# A nanobody against a death-on-curing toxin: which side chains suit the site?

The target is a death-on-curing family toxin from a Paenibacillus type II toxin-antitoxin system, possibly one domain of it. In such systems, a partner antitoxin normally holds the toxin in check.

Target sequence: MIELTTEDIQQLHDDMIAEHGGIPGTKDPGRIDFIAQQPFEVIFGQETYPDLFSKAAAYLVLIARSHMFFDANKRTAAYACHVFLLRNGWTLMMPDFMYERIVLEAAQGFRTIKATAQELRRWGHEIE

The binder is a nanobody, a single antibody domain that reaches its target mainly through three loops, CDR1, CDR2 and CDR3. Residues are numbered sequentially along each chain.

Starting binder sequence: EVQLVESGGGLVQAGGSLRLSCVASGIIIRSHPLAWYRQPPGNERDWVATIYGSVTKYADSVKGRFTVSRDNAKNTLYLQMNSLEPEDTATYYCWDYLAKIWGQGTLVTVSS

Backbone model:
Amino acid sequence: MIELTTEDIQQLHDDMIAEHGGIPGTKDPGRIDFIAQQPFEVIFGQETYPDLFSKAAAYLVLIARSHMFFDANKRTAAYACHVFLLRNGWTLMMPDFMYERIVLEAAQGFRTIKATAQELRRWGHEIE
Amino acid sequence: EVQLVESGGGLVQAGGSLRLSCVASGIIIRSHPLAWYRQPPGNERDWVATIYGSVTKYADSVKGRFTVSRDNAKNTLYLQMNSLEPEDTATYYCWDYLAKIWGQGTLVTVSS
């Protein structure tokens, strides 16, 4: 699997601000590094997020809740999750309103990474 | 207001080459995974190639003949098509996976 780097997440955010407006900048640069590493975390020889959709969900939920940017945390989360899946050969056929709701619930602390992964898996389609 | 506008289609002889362009507005393409699809006459739309960052993927039918690329400064996606065959005749569309929008298409006709 091909991960998102700190640079990938930062670039996505900068481009989301340029596309959609908002206050640019990063409140907590060190949190970006931490979050970029979390989906591939290994504890006691076990991956915390063992499959593609659990890793994608980790990006979505952790970025959405992070408050690491002044603006566009939710939009960056949404795009990072989808970009990670596409980089690894999968696309989401999820309706926009459903995806937006998932991201909002994650940002509010009402949606777990596990529950998010289940929904992403239901709507994921392999490219080819 | 996101728009994708394809161009570069036309009539070409078998064995020839064409380069298609897809100019984007309302997005910054370096952050968007993008694809080329094609729709042969009377058929469904088929996936051709996808690009995000340094990652490219191709349908088996075009691998080695087609190259997807982009110019971030011009906000433009390209499809270089070499060694064209009559079976490549189709309307070619660009697709943005994040914005979920198609371009209008550009027709490529490959004559034998």

The site is formed largely by two target helices. One offers Gln11, Asp15, Ala18 and Glu19, a polar and acidic face. The other offers Tyr79, His82, Val83, Leu86 and Arg87, which is greasier. Nearby lie Thr91 on a strand and the tail residues Ile127 and Glu128.

In the starting model, CDR1 covers both helices: binder Ile28 lies against Asp15, Ala18 and Glu19, Arg30 forms a salt bridge with Asp15, Ser31 hydrogen-bonds to Asp15, His32 to Glu19, and Pro33 sits on Val83 and Leu86. From CDR2, Tyr52 covers Arg87. From CDR3, Tyr97 meets Leu86 and Thr91, Leu98 meets Tyr79 and His82, and Lys100 reaches Met94 and Asp96.

All structures and binding outcomes here are computed, not measured. Each round changes the best design so far, and only a predicted improvement is carried forward.

## P33S and T50I

Problem: Pro33 in CDR1 becomes serine, and Thr50 in CDR2 becomes isoleucine. One position turns more polar, the other greasier. Does the exchange pay?

Solution: The double mutant is predicted to bind worse, so the start remains the best design so far. Pro33 had rested on Val83 and Leu86, while Thr50 only grazed Ile127. The new contacts cannot be modelled with confidence. Perhaps serine, being polar, suits the greasy Val83 and Leu86 less well.

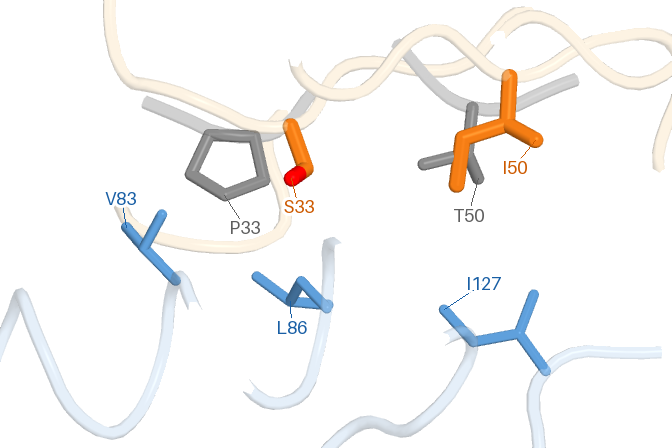
P33S and T50I near target Val83, Leu86 and Ile127, with the old side chain gray, the new one orange and the target's residues blue. These views use one predicted model apiece and draw its polar contacts as dashes; the text goes by what most predictions agree on, which may be fewer bonds.

## I28K and S31A

Problem: Two CDR1 residues change together. Ile28 gains a positive charge as lysine, and Ser31 loses its hydroxyl as alanine. Could the acidic helix welcome this?

Solution: Predicted binding is greatly reduced, and the start stays in place. Ile28 had lain against Asp15, Ala18 and Glu19, its backbone hydrogen-bonded to Glu19, and Ser31 had bonded to Asp15. No reliable arrangement replaces these. Lysine's charge probably fits poorly where a nonpolar side chain was packed, even with acids nearby.

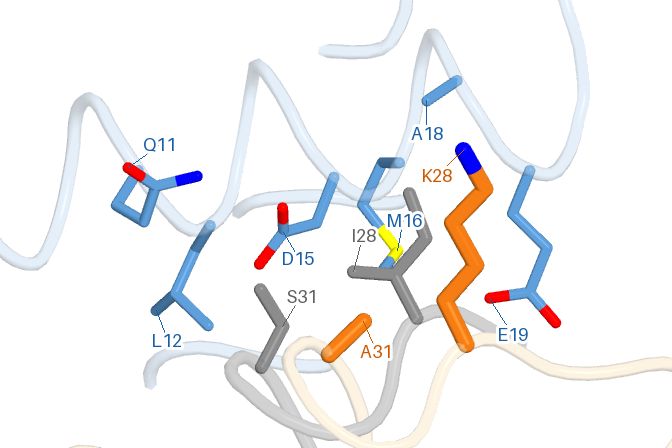
I28K and S31A beside target Asp15, Ala18 and Glu19.

## G26A and S31I

Problem: Gly26, at the edge of CDR1, becomes alanine, and Ser31 becomes isoleucine. What happens when both side chains grow?

Solution: The pair is predicted to impair binding severely, and the best design so far is unchanged. Gly26 had only brushed Glu19, whereas Ser31 had both touched and hydrogen-bonded to Asp15. The model gives no dependable new contacts. Isoleucine's bulk at position 31 may be hard to accommodate, though the two mutations are not separated.

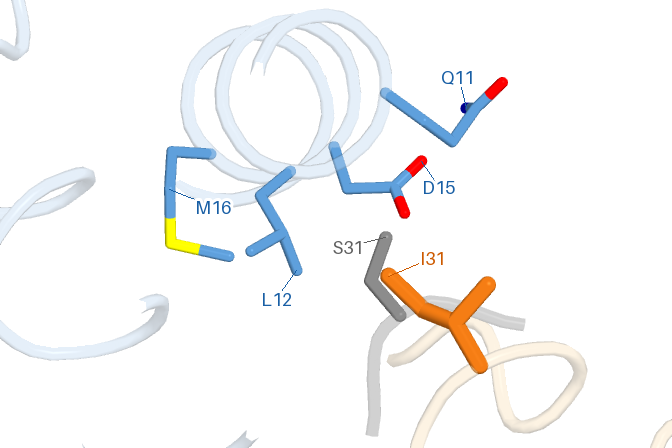
S31I beside target Gln11, Leu12 and Asp15.

## Y52R and L98H

Problem: Tyr52 in CDR2 becomes arginine, and Leu98 in CDR3 becomes histidine. Can more polar side chains hold these places?

Solution: This version is predicted to bind far worse and is dropped. Tyr52 had covered target Arg87, and Leu98 had sat on Tyr79 and His82. Neither replacement has a trustworthy placement. One likely problem is that Arg52 brings a positive charge towards Arg87, which is also positive.

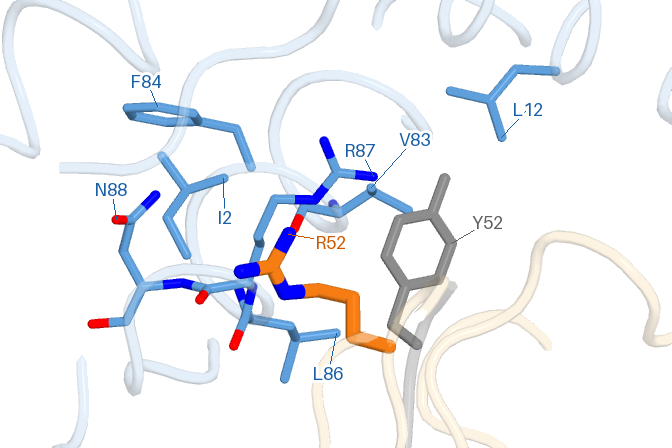
Y52R, laid onto the earlier design's pose, near target Leu86 and Arg87.

## G26K and L98R

Problem: Both mutations add positive charge, G26K in CDR1 and L98R in CDR3. Is extra charge useful at either end of the site?

Solution: Together they are expected to hurt binding badly, so the start is kept. Gly26 had made only slight contact with Glu19, and Leu98 had nestled against Tyr79 and His82. Confidence in the new interface is lacking. Arginine is larger than leucine and charged, which plausibly spoils a mostly nonpolar contact.

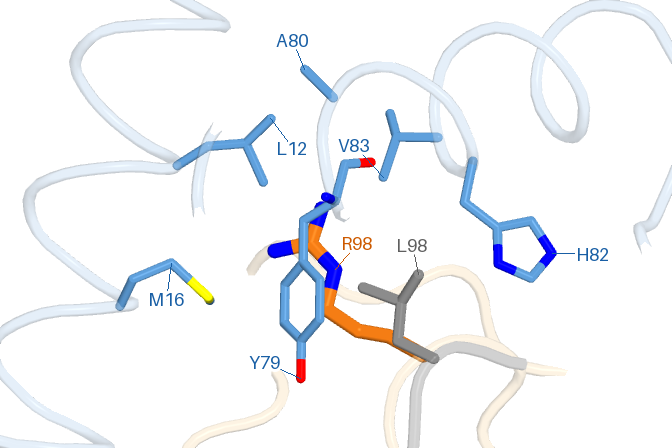
L98R, laid onto the earlier design's pose, near target Tyr79, His82 and Val83.

## S31N and P33H

Problem: Ser31 becomes asparagine, still able to hydrogen-bond, while Pro33 becomes histidine. Is keeping polarity at 31 enough?

Solution: It is not, by this prediction: binding is much worse, and the best design so far stands. Ser31 had bonded to Asp15, and Pro33 had rested on Val83 and Leu86. The model settles on no replacement contacts. Histidine is bigger and more polar than proline, a probable mismatch for those two greasy residues.

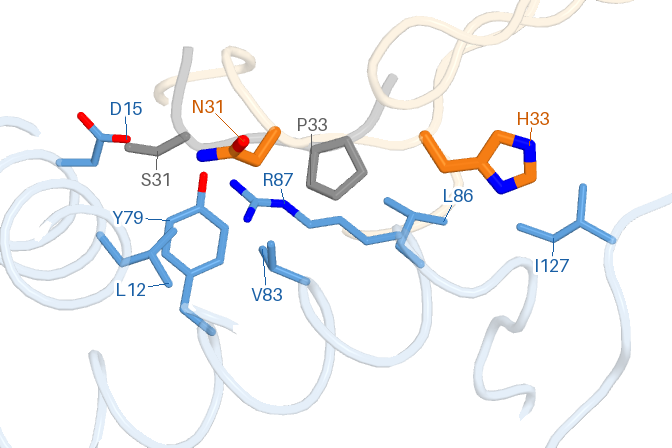
S31N and P33H near target Asp15, Val83 and Leu86.

## I27Y and R30A

Problem: In CDR1, Ile27 becomes tyrosine and Arg30 becomes alanine. Can a larger ring at 27 make up for a lost charge at 30?

Solution: Predicted binding is sharply reduced, and the mutations are not kept. Ile27 had hardly met Glu19, but Arg30 had lain along Gln11 and formed a salt bridge with Asp15. Alanine has no charge with which to form that bridge, which probably contributes to the loss.

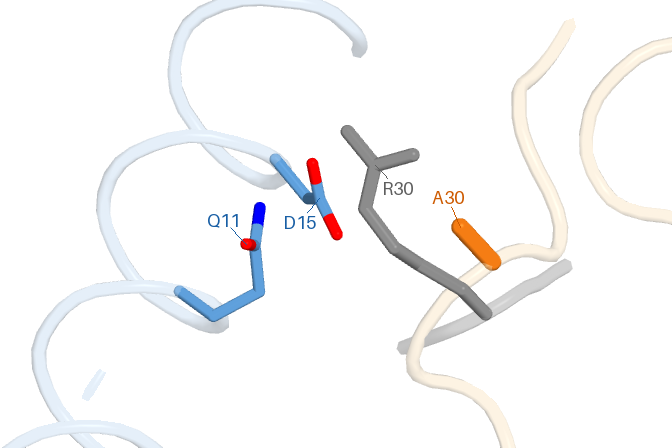
R30A, laid onto the earlier design's pose, near target Gln11 and Asp15.

## I27R and P33L

Problem: Ile27 becomes arginine, and Pro33 becomes leucine. Leucine is as greasy as the site it faces, so does it fit?

Solution: The double mutant is predicted to bind far worse, leaving the start as the best design so far. Ile27 had made only marginal contact with Glu19, and Pro33 had covered Val83 and Leu86. The new interface is unresolved. Leucine keeps the nonpolar character but is bulkier, so crowding is a possible cause.

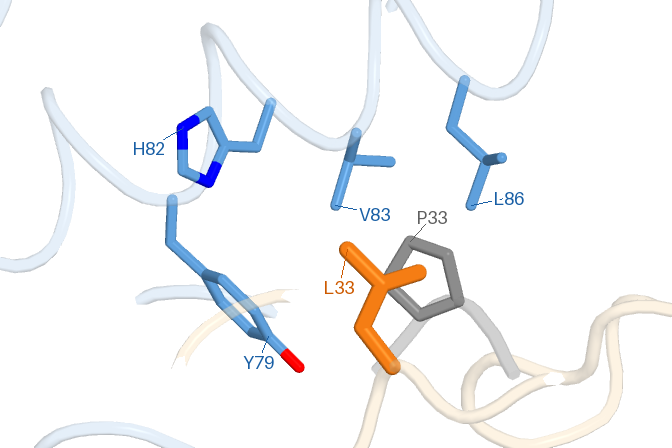
P33L near target Val83 and Leu86.

## P33A and A99S

Problem: Pro33 shrinks to alanine, and Ala99 in CDR3 becomes serine. Does a small, nonpolar residue serve better at 33?

Solution: This pair is predicted to bind far better and becomes the best design so far. Ala33 still touches Leu86 but gives up Val83, which Ser31 now covers. Leu98 gains Leu86, and the Lys100 side chain bonds to the backbone of Leu92. In exchange, Ser31 leaves Asp15, and His32 loses its hydrogen bond to Glu19. Residue 99 has no steady target contact before or after. Alanine's small size may let the loops resettle, but A99S is not tested apart.

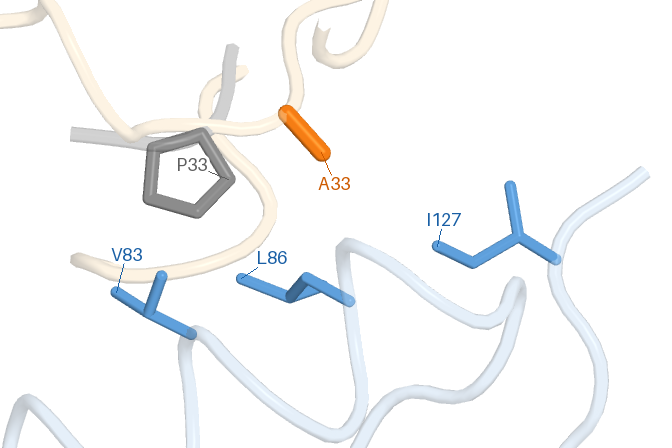
P33A near target Val83 and Leu86.

## I27K and I28N

Problem: Now starting from the P33A, A99S design, two neighbouring isoleucines in CDR1 become lysine and asparagine. Can polar side chains take over beside the acidic helix?

Solution: They are predicted to impair binding strongly, so the P33A, A99S design is retained. Ile28 had rested on Asp15 and Glu19, with a backbone hydrogen bond to Glu19. In the new model the binder sits differently, and neither mutated residue holds a steady contact. Polar asparagine is presumably a weaker nonpolar packer than isoleucine.

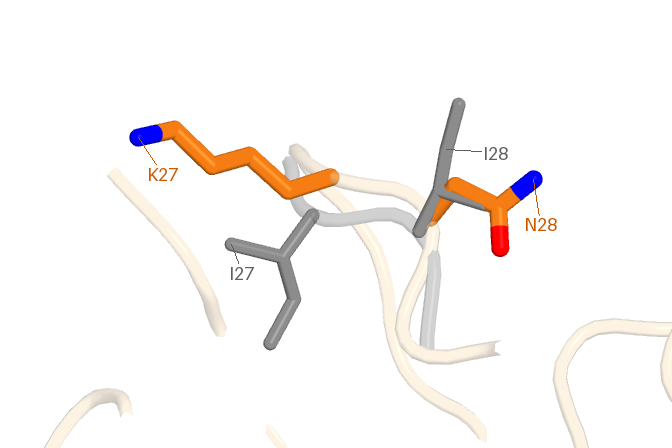
I27K and I28N, with the old binder laid onto the new pose and no target residue close enough to be drawn.

## Y52L and K100R

Problem: Tyr52 becomes leucine, trading its ring for a smaller greasy side chain. Lys100 in CDR3 becomes arginine, keeping its charge. Is this a gentle change?

Solution: Predicted binding is far worse, and the changes are abandoned. Yet Leu52 touches Val83, Leu86 and Arg87, and Arg100 bonds to the backbones of Leu92 and Met94 and forms a salt bridge with Asp96. Ser31 returns to Asp15 and His32 to Glu19, while Ser31 loses Val83 and Leu98 loses Leu86. The contacts alone do not explain so large a drop.

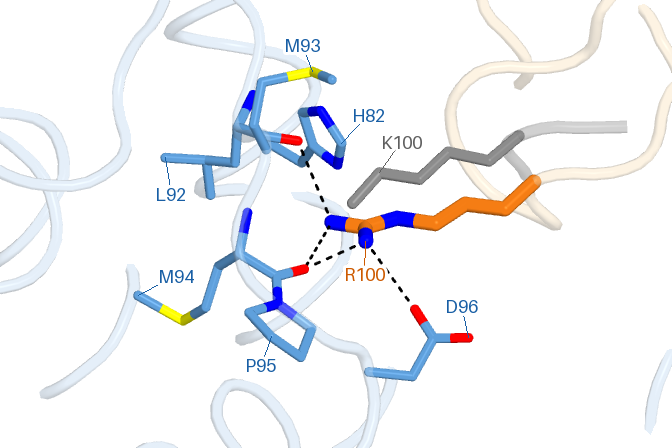
K100R near target Leu92, Met94 and Asp96.

## R30M and Y52D

Problem: Arg30 becomes methionine, long but uncharged, and Tyr52 becomes aspartate. Might Asp52 find a partner in target Arg87?

Solution: Any such partnership fails to help: the pair is predicted to bind much worse, and the best design so far holds. Arg30 had bridged to Asp15, and Tyr52 had covered Arg87 and Gly89. No new contact can be trusted. Methionine keeps length but not charge, so losing the salt bridge is a likely factor.

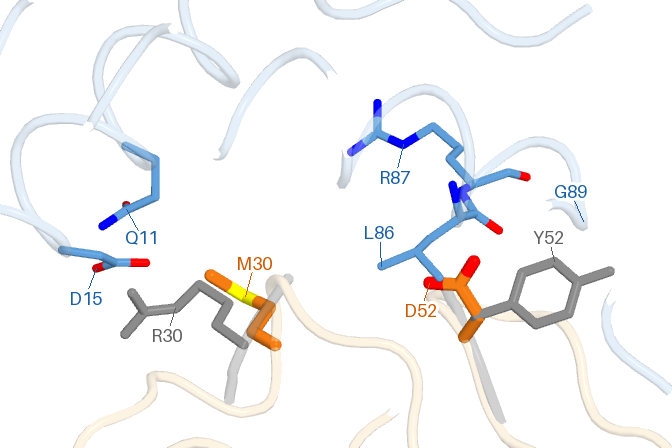
R30M and Y52D, laid onto the earlier design's pose, near target Asp15, Arg87 and Gly89.

## Y97L and L98M

Problem: Two neighbours in CDR3 change to other nonpolar residues, Tyr97 to leucine and Leu98 to methionine. Is being greasy sufficient here?

Solution: Apparently not, since binding is predicted to suffer greatly, and neither mutation is carried forward. Tyr97 had met Leu86, Thr91 and Ile127, while Leu98 had met Tyr79, His82 and Leu86. Their successors have no confident placement. Leucine lacks tyrosine's broad aromatic ring, which may matter for spanning those three residues.

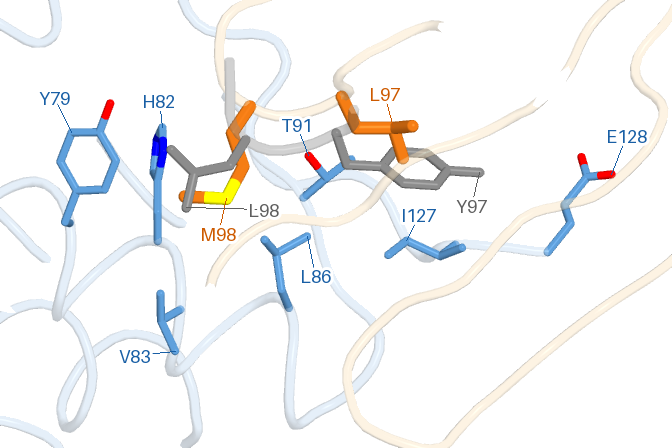
Y97L and L98M near target Tyr79, His82, Leu86 and Ile127.

## R30N and A33V

Problem: Arg30 becomes asparagine, polar but neutral, and Ala33 grows to valine. Does polarity suffice at 30, and is there room at 33?

Solution: The combination is expected to hurt binding severely, so the best design so far is untouched. Asn30 scarcely reaches Gln11 and Asp15, while Val33 still sits on Leu86. Ser31 regains Asp15, through both side chain and backbone hydrogen bonds, but leaves Val83. Asparagine is shorter than arginine and uncharged, which probably costs the salt bridge.

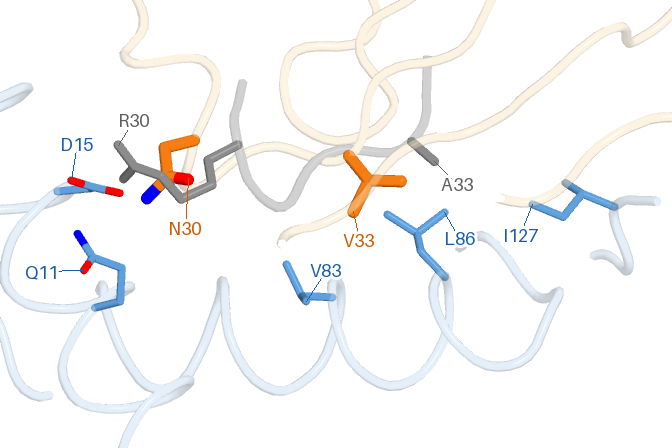
R30N and A33V near target Asp15, Val83 and Leu86.

## R30D and S31E

Problem: Two adjacent CDR1 residues become acidic. How does a negative loop fare beside Asp15 and Glu19?

Solution: It is predicted to bind far worse, and the earlier residues are kept. Arg30 had paired with Asp15, and Ser31 had rested on Val83. The replacements yield no reliable contacts. Like charges repel, so the new acids probably work against the acidic helix.

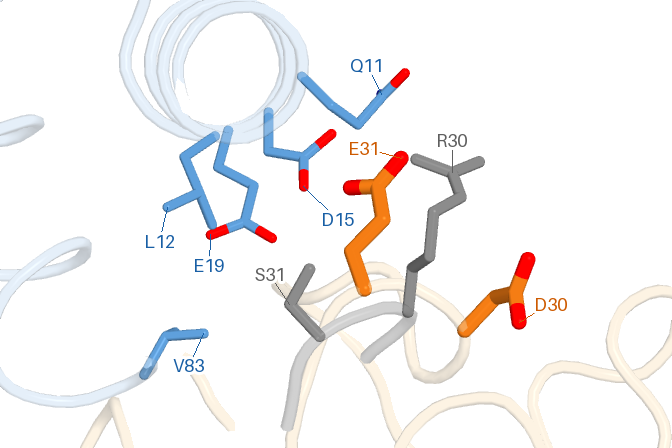
R30D and S31E near target Asp15, Glu19 and Val83.

## R30L and K57E

Problem: Arg30 becomes leucine, and Lys57, at the far end of CDR2, becomes glutamate. What do two lost positive charges cost?

Solution: The predicted cost is large, and the best design so far does not change. Arg30 had touched Gln11 and bridged to Asp15, while Lys57 had only skimmed Ile127 and Glu128. The new interface remains uncertain. Leucine cannot form a salt bridge, a probable part of the loss.

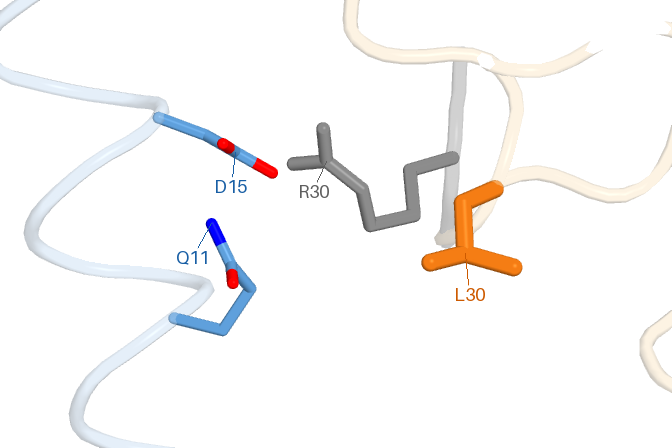
R30L, laid onto the earlier design's pose, near target Gln11 and Asp15.

## G26A and Y52G

Problem: Gly26 gains a methyl group as alanine, and Tyr52 loses its whole side chain as glycine. Can CDR2 do without that ring?

Solution: In this pairing, predicted binding is far worse, and both mutations are discarded. Gly52 no longer holds Arg87 and Gly89, and Ala26 just skirts Asp15. The pose shifts: Ile27 gains Tyr79, but Ile28 gives up Asp15 and Glu19. Losing that isoleucine's packing may explain part of the drop, but which mutation causes the shift is unclear.

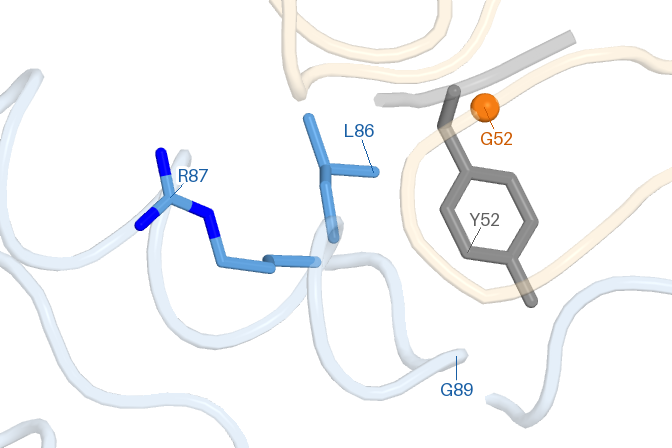
Y52G near target Leu86, Arg87 and Gly89.

## Y52G and V55E

Problem: Glycine at 52 appears again, now with Val55 in CDR2 changed to glutamate. Does a different companion alter the answer?

Solution: It does: this pair is predicted to bind far better and becomes the best design so far. Gly52 only lightly meets Leu86 and Arg87, and residue 55 has no steady contact before or after. The gains lie elsewhere. The side chains of Thr50 and Tyr97 hydrogen-bond to the backbone of Glu128, and Ser54 pairs backbone to backbone with Arg87. Ile28 loses its packing on Glu19. Removing the bulky ring may let CDR2 settle closer, but V55E cannot be separated from that effect.

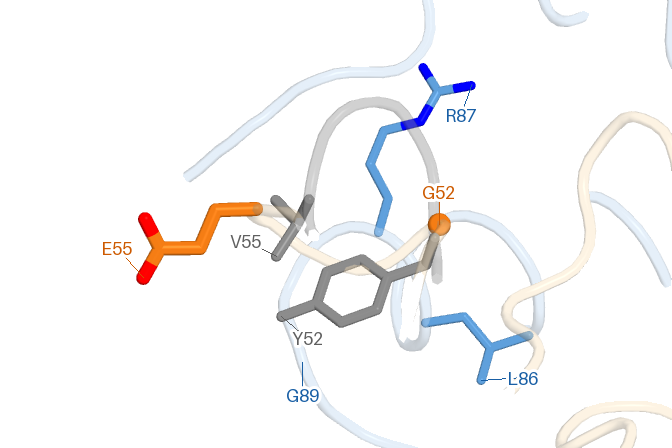
Y52G and V55E near target Leu86, Arg87 and Gly89.

## The overall best

The overall best is the design from this last round, carrying P33A, A99S, Y52G and V55E. It is predicted to bind far better than the start.

Final binder sequence: EVQLVESGGGLVQAGGSLRLSCVASGIIIRSHALAWYRQPPGNERDWVATIGGSETKYADSVKGRFTVSRDNAKNTLYLQMNSLEPEDTATYYCWDYLSKIWGQGTLVTVSS

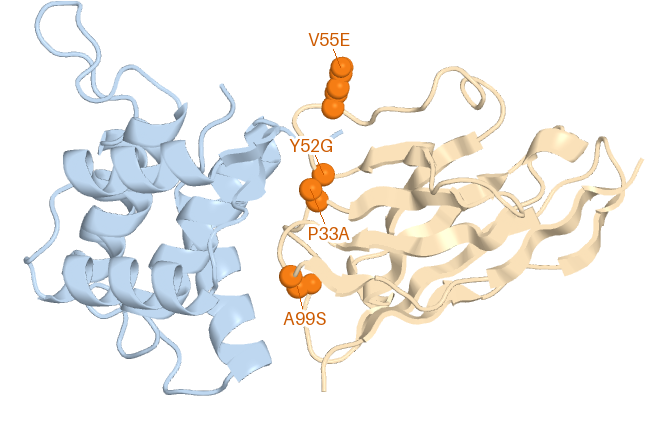
The whole final complex, with the target pale blue, the binder pale orange, and side chains that differ from the start shown as orange spheres.

## What this target wants from a binder

What do the predictions favor? At the acidic helix, they favor arginine at 30, facing Asp15. Neutral and acidic replacements all accompany large predicted losses, though always with a second mutation. Beside it, isoleucine at 28 looks worth keeping, since lysine and asparagine both fare badly in their pairs.

At 33, facing Leu86, the best choice seems small and nonpolar. Alanine appears in a winning pair, while serine, histidine, leucine and valine appear in losing ones. At 31, serine is the safest choice: alanine, isoleucine, asparagine and glutamate all lose in company. Its bond to Asp15 seems dispensable, because the better designs lack it.

In CDR3, tyrosine at 97 and leucine at 98 cover the greasy helix and the tail, and the replacements tried there, whether polar, charged or merely nonpolar, all lose. Lysine at 100 reaches the strand's backbone, and its one substitution gives no clear lesson.

CDR2 calls for most caution. Glycine at 52 wins with V55E but loses with G26A, so it is no improvement by itself that can be relied on. What the better model does show is CDR2 bonding to the target's backbone at Arg87 and Glu128.

The things to avoid, then, are acids facing Asp15, charge in the greasy contacts, and bulk at 33.